Interviewer: The target is protein adenylyltransferase.

Target sequence: MKTLNEIKKILLEHKQELKEKYKVKSIAIFGSYARGEQTEKSDIDILVEFYEPIGLKIVDLRDYLEEILNIKVDLITKNSIQNPYIKKSIEEDLIYV

Starting minibinder: SDSLEMRRYKAARRATLEVAEEVKRRAEEEGLSKQGDRELVFKVARKKAKATGLNLPPFVPQFLN

Designer: All structures here, and all verdicts on whether binding rises, falls or holds, are computed rather than measured.

Interviewer: The first round changes the binder's Ser33 to Asp and Pro61 to Ser. What happens to binding?

Designer: Neither Ser33, in a loop, nor Pro61, in helix 3, steadily touches the target, and predicted binding is about the same. The replacements make no lasting contact either, which probably explains it. The starting design remains our reference, the best so far.

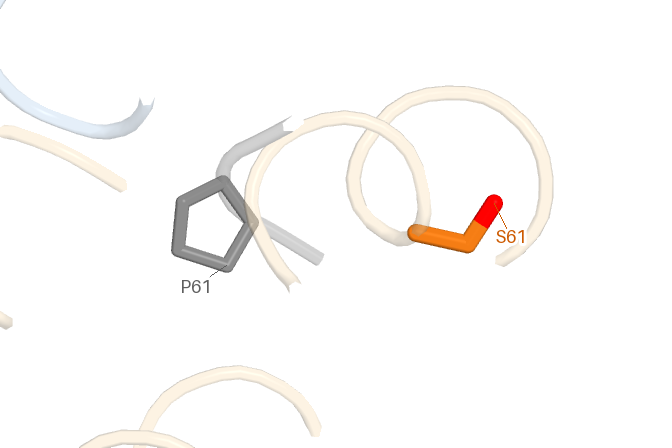
Pro61 to Ser, with no target residue near enough to draw; close-ups show old side chains in gray, new ones in orange and target residues in blue. Each close-up shows one of several predicted models, with close polar atoms joined by dashes; some don't hold up in repeat predictions, and the text doesn't count them.

Interviewer: How do Leu17 to Glu and Leu64 to Asn together alter recognition?

Designer: Leu17, in helix 1, rests against the target's Arg62, and the loop residue Leu64 against the target's Gly55, Leu56 and Ile58. Predicted recognition worsens greatly, and no reliable pose emerges. Polar groups may suit these packing sites poorly, but neither mutation can be blamed alone.

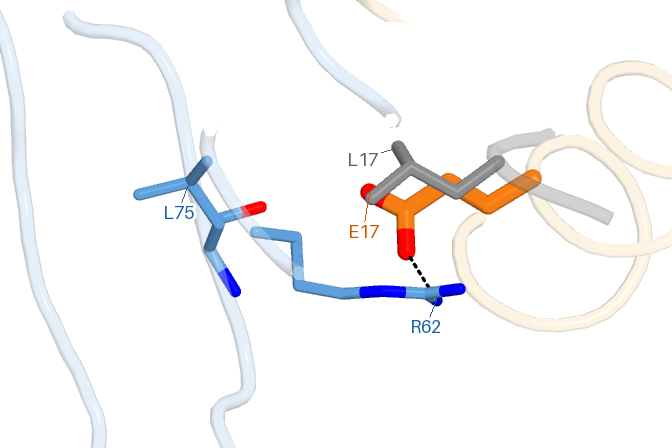
Leu17 to Glu, with the target's Arg62 and Leu75.

Interviewer: Evaluate the effect of Met6 to Gln on affinity.

Designer: Met6, in helix 1, lies against the target's Ile86 and Ile90. Predicted affinity drops sharply, and the binder cannot be placed with confidence. Glutamine is similar in size, so the likely problem is a polar amide on a hydrophobic patch.

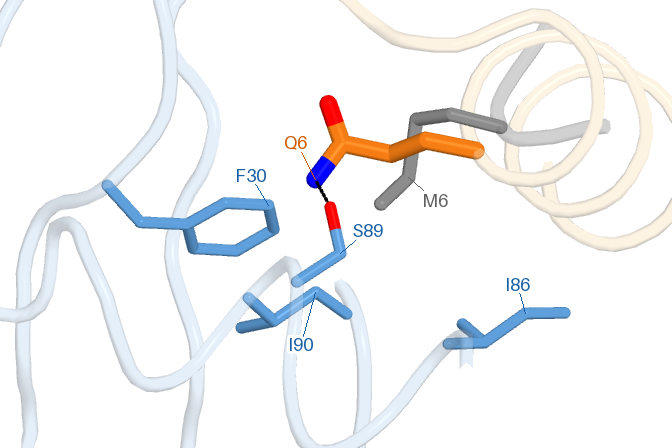
Met6 to Gln, with the target's Phe30, Ile86, Ser89 and Ile90.

Interviewer: Briefly, Glu21 to Asp and binding?

Designer: Glu21, in helix 1, touches the target's Val59 and forms a salt bridge with its Arg62, close to its like-charged Asp63. The mutation impairs predicted binding. Aspartate keeps both contacts and avoids that like charge, while the binder's Leu17 moves from the target's Arg62 to its Ile58. A shorter reach may strain the arrangement, though the contacts don't clearly explain the loss.

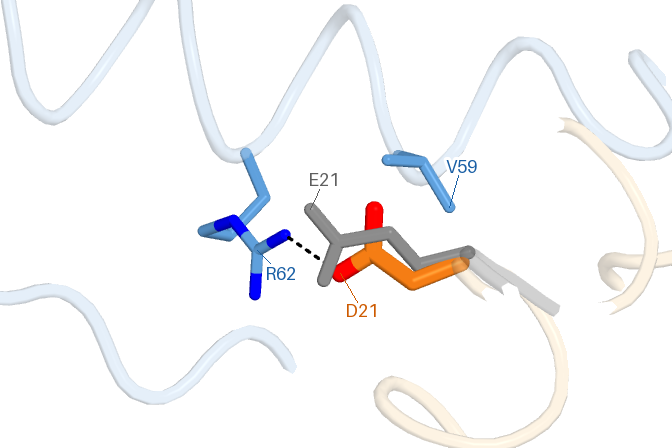
Glu21 to Asp, with the target's Val59 and Arg62.

Interviewer: How does Phe63 to Leu change recognition?

Designer: Phe63, in helix 3, only grazes the target's Ser80. Modelled recognition improves, making this the reference. Leu63 settles against the target's Leu56, as does the binder's Val23, while its Leu64 loses that contact. The binder's Arg13 gains a hydrogen bond to the target's Leu75 backbone, and the binder's Gln62 gains one to the target's Thr77. The smaller hydrophobic side chain seems to let both helices seat better.

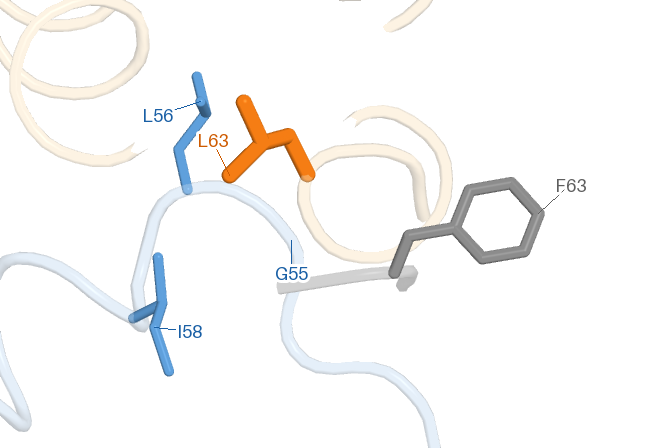
Phe63 to Leu, with the target's Gly55, Leu56 and Ile58.

Interviewer: What do Glu5 to Tyr and Glu21 to Tyr do to affinity?

Designer: In this reference, Glu5 in helix 1 touches the target's Ile86, and Glu21 still meets the target's Val59 and Arg62. Computed affinity falls steeply. Both tyrosines keep the packing, and Tyr5 adds packing and a hydrogen bond with the target's Asn83, but Tyr21 cannot form the salt bridge. That loss is a plausible cause, although the pair doesn't isolate it.

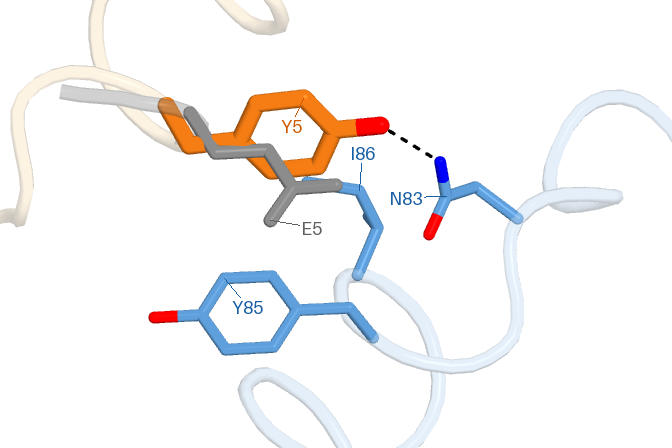
Glu5 to Tyr, with the target's Asn83, Tyr85 and Ile86.

Interviewer: Arg13 to Ala with Ala20 to Gly, and binding?

Designer: Both sit in helix 1. Arg13 bonds to the target's Leu75 backbone and leans on its Ile76, while Ala20 brushes the target's Leu56, Ile58 and Val59. Predicted binding improves greatly, and both mutations enter the reference. The new residues hardly reach the target, but the binder's Tyr9 gains a hydrogen bond to the target's Ser80, and the binder's Lys10 and Gln62 now pack against the target's Asp45 and Ile58, respectively. Less bulk may let the surrounding side chains fit better, though the credit belongs to the pair.

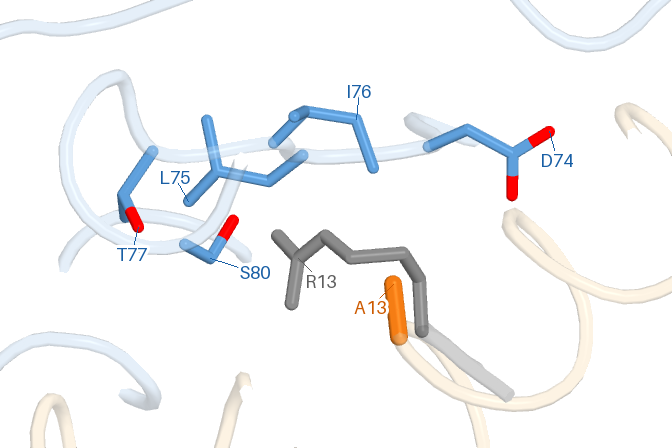
Arg13 to Ala, with the target's Asp74, Leu75, Ile76, Thr77 and Ser80.

Interviewer: How does recognition respond to Leu64 to Gly?

Designer: Leu64 now only skims the target's Pro53 and Gly55. Predicted recognition becomes far worse. Glycine holds no stable contact, the binder's Gln62 leaves the target's Ile58, and the binder's Asn65 loses its hydrogen bond to the target's Gly55 backbone. Leucine may steady the tail so its neighbours can engage.

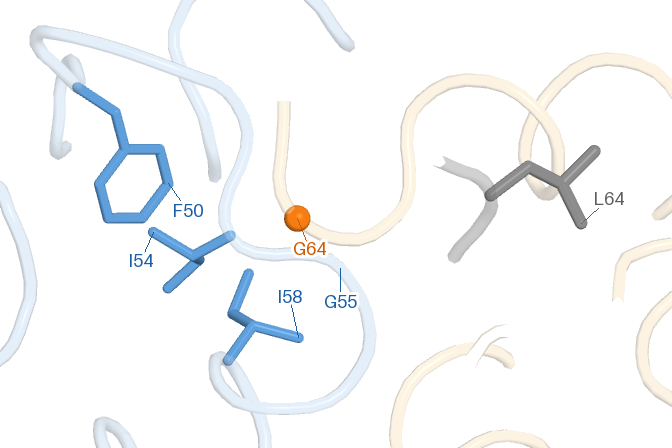
Leu64 to Gly, with the target's Phe50, Ile54, Gly55 and Ile58.

Interviewer: Assess the effect of Glu5 to Ala on affinity.

Designer: Here Glu5 hydrogen-bonds to the target's Asn83 and touches its Ile86. There is no discernible effect on predicted affinity, so the reference stands. Alanine loses the bond and most of the packing, suggesting that neither contributes much.

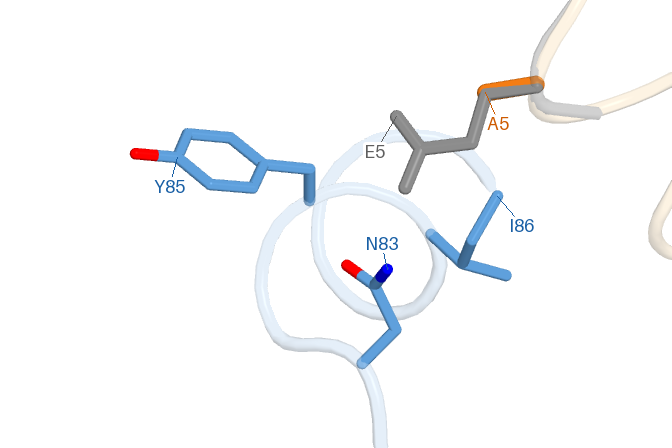
Glu5 to Ala, with the target's Asn83, Tyr85 and Ile86.

Interviewer: In short, Leu63 to Pro and binding?

Designer: Leu63 sits against the target's Leu56. The mutation severely impairs modelled binding. Proline makes no steady contact, the pose shifts, and the binder's Gln62 and Asn65 lose their holds on the target's Ile58, Thr77 and Gly55. Lacking a backbone amide hydrogen, proline probably distorts helix 3 as well as removing a hydrophobic contact.

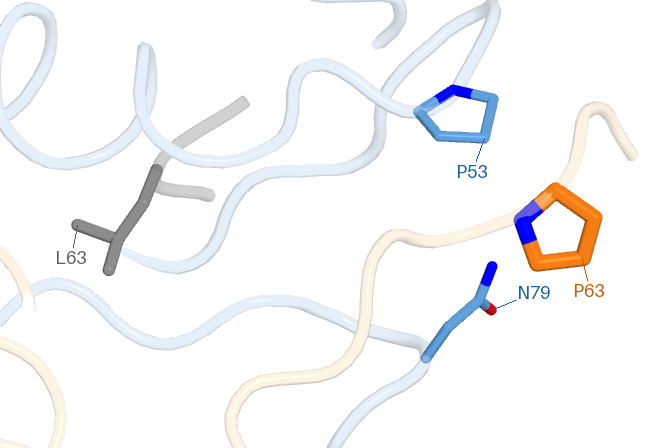
Leu63 to Pro, with the target's Pro53 and Asn79.

Interviewer: Does Asp2 to Glu alter recognition?

Designer: Asp2, in the opening loop, lightly touches the target's Arg35. Predicted recognition is essentially unchanged. Glutamate comes near the target's like-charged Asp45, but a flexible chain end can probably accommodate that.

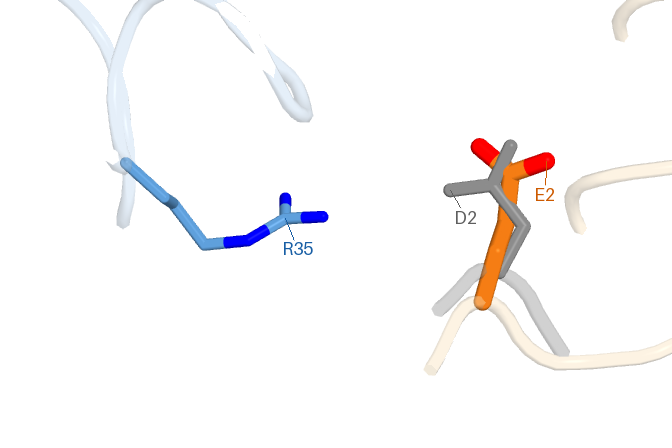
Asp2 to Glu, with the target's Arg35.

Interviewer: What is the effect of Lys10 to Tyr on affinity?

Designer: Lys10, in helix 1, lies against the target's Asp45 and forms a salt bridge with it. Expected affinity decreases greatly. Tyrosine instead meets the target's Phe30 and Ile76, while the binder's Gln62 loses its packing and its Asn65 a hydrogen bond. The new hydrophobic contact apparently cannot replace the charge pair.

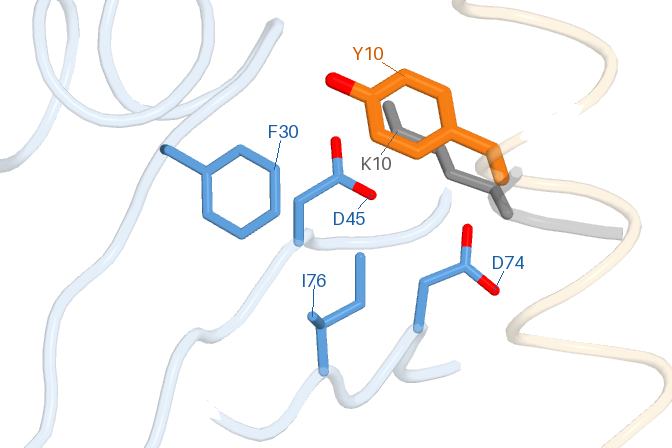
Lys10 to Tyr, with the target's Phe30, Asp45, Asp74 and Ile76.

Interviewer: Briefly, Asp37 to Val and binding?

Designer: Asp37, in helix 2, just grazes the target's Leu56. Predicted binding improves, and this becomes the reference. Valine touches that leucine just as lightly, so the contacts don't explain the gain. Removing a charge beside a hydrophobic patch may help.

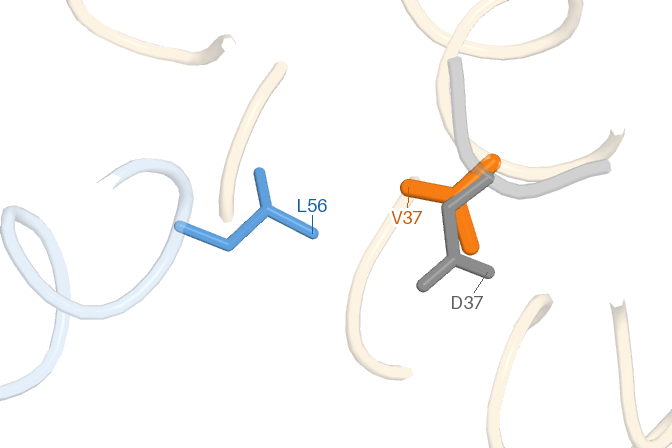
Asp37 to Val, with the target's Leu56.

Interviewer: How does Lys24 to Glu affect recognition?

Designer: Lys24, in helix 1, lies across the target's Leu56 and Val59 and forms a salt bridge with its Asp60. Computed recognition stays about level, and the reference keeps lysine. Glutamate loses those contacts and puts a like charge near that aspartate, so the tolerance is unexplained, unless this site simply contributes little.

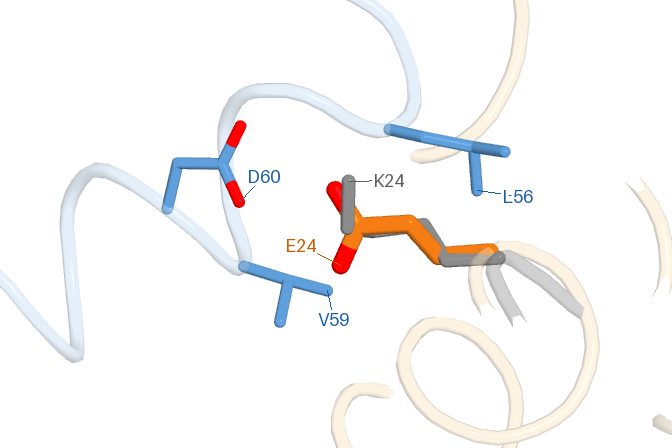
Lys24 to Glu, with the target's Leu56, Val59 and Asp60.

Interviewer: Evaluate Ser1 to Thr with Arg14 to Gly for affinity.

Designer: Ser1, at the chain's tip, brushes the target's Arg35 and Glu37. Arg14, in helix 1, packs and pairs with the target's Asp74. Predicted affinity shows no clear change, and neither mutation is kept. Threonine makes the same faint contacts and glycine no steady ones, so this salt bridge appears dispensable.

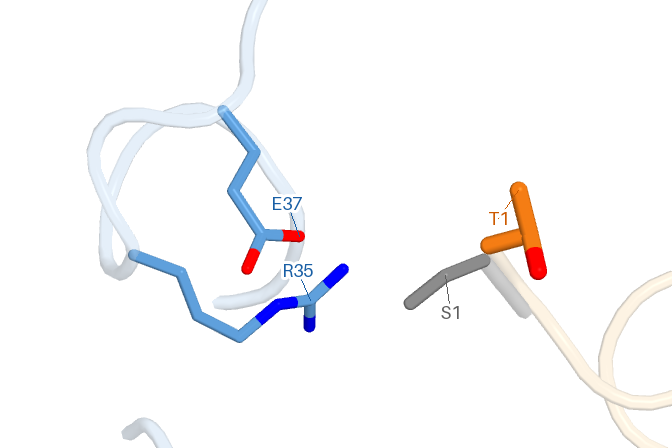
Ser1 to Thr, with the target's Arg35 and Glu37.

Interviewer: Glu5 to Met and binding?

Designer: Glu5 still bonds to the target's Asn83 and touches its Ile86. Predicted binding is about the same, so the reference holds. Methionine keeps the packing without the hydrogen bond, which again seems to matter little.

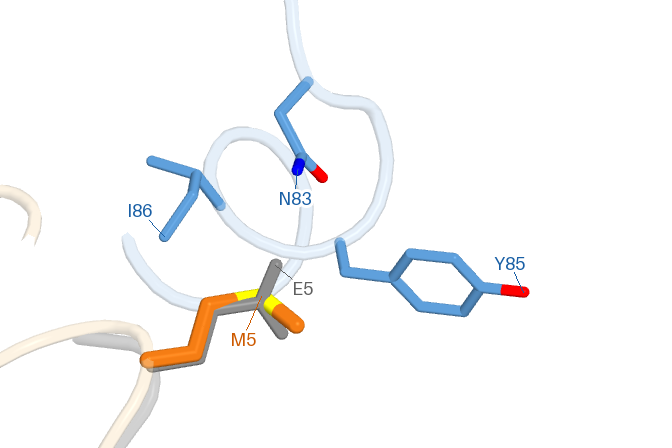
Glu5 to Met, with the target's Asn83, Tyr85 and Ile86.

Interviewer: Which design ranks best overall?

Designer: The one carrying Arg13 to Ala, Ala20 to Gly, Asp37 to Val and Phe63 to Leu. It ranks far above the start, with a confidently predicted interface.

Its sequence: SDSLEMRRYKAAARATLEVGEEVKRRAEEEGLSKQGVRELVFKVARKKAKATGLNLPPFVPQLLN

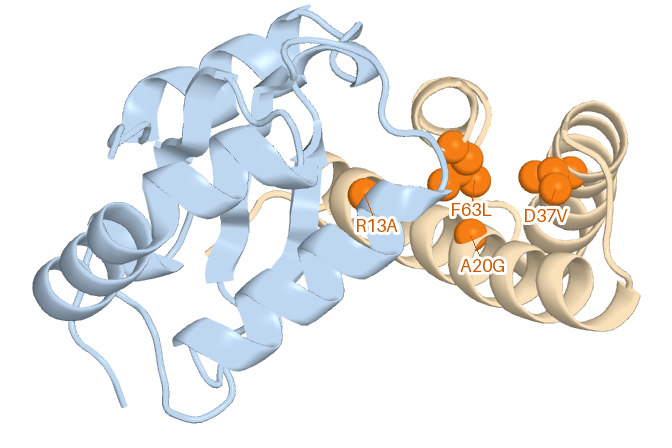
The final complex, with the target in pale blue, the binder in pale orange and side chains that differ from the start as orange spheres.

Interviewer: What does this target want from a binder?

Designer: The predictions favor hydrophobic side chains at two patches: the binder's Met6 on the target's Ile86, and the binder's Leu63 on the target's Leu56, with valine preferred to aspartate nearby at binder position 37. They also favor Lys10 facing the target's Asp45 and a full-length Glu21 facing the target's Arg62. Small residues at binder positions 13 and 20 are favored as a pair. The binder's Tyr9, Gln62 and Asn65 supply hydrogen bonds, though no round mutates them.

Binder positions 2, 5, 14 and 24 tolerate substitution, so a modelled salt bridge or hydrogen bond need not be important. The predictions argue against a polar side chain at 6, trading the charge at 10 for an aromatic ring, shortening 21, proline at 63, glycine at 64, and making 17 and 64 polar together.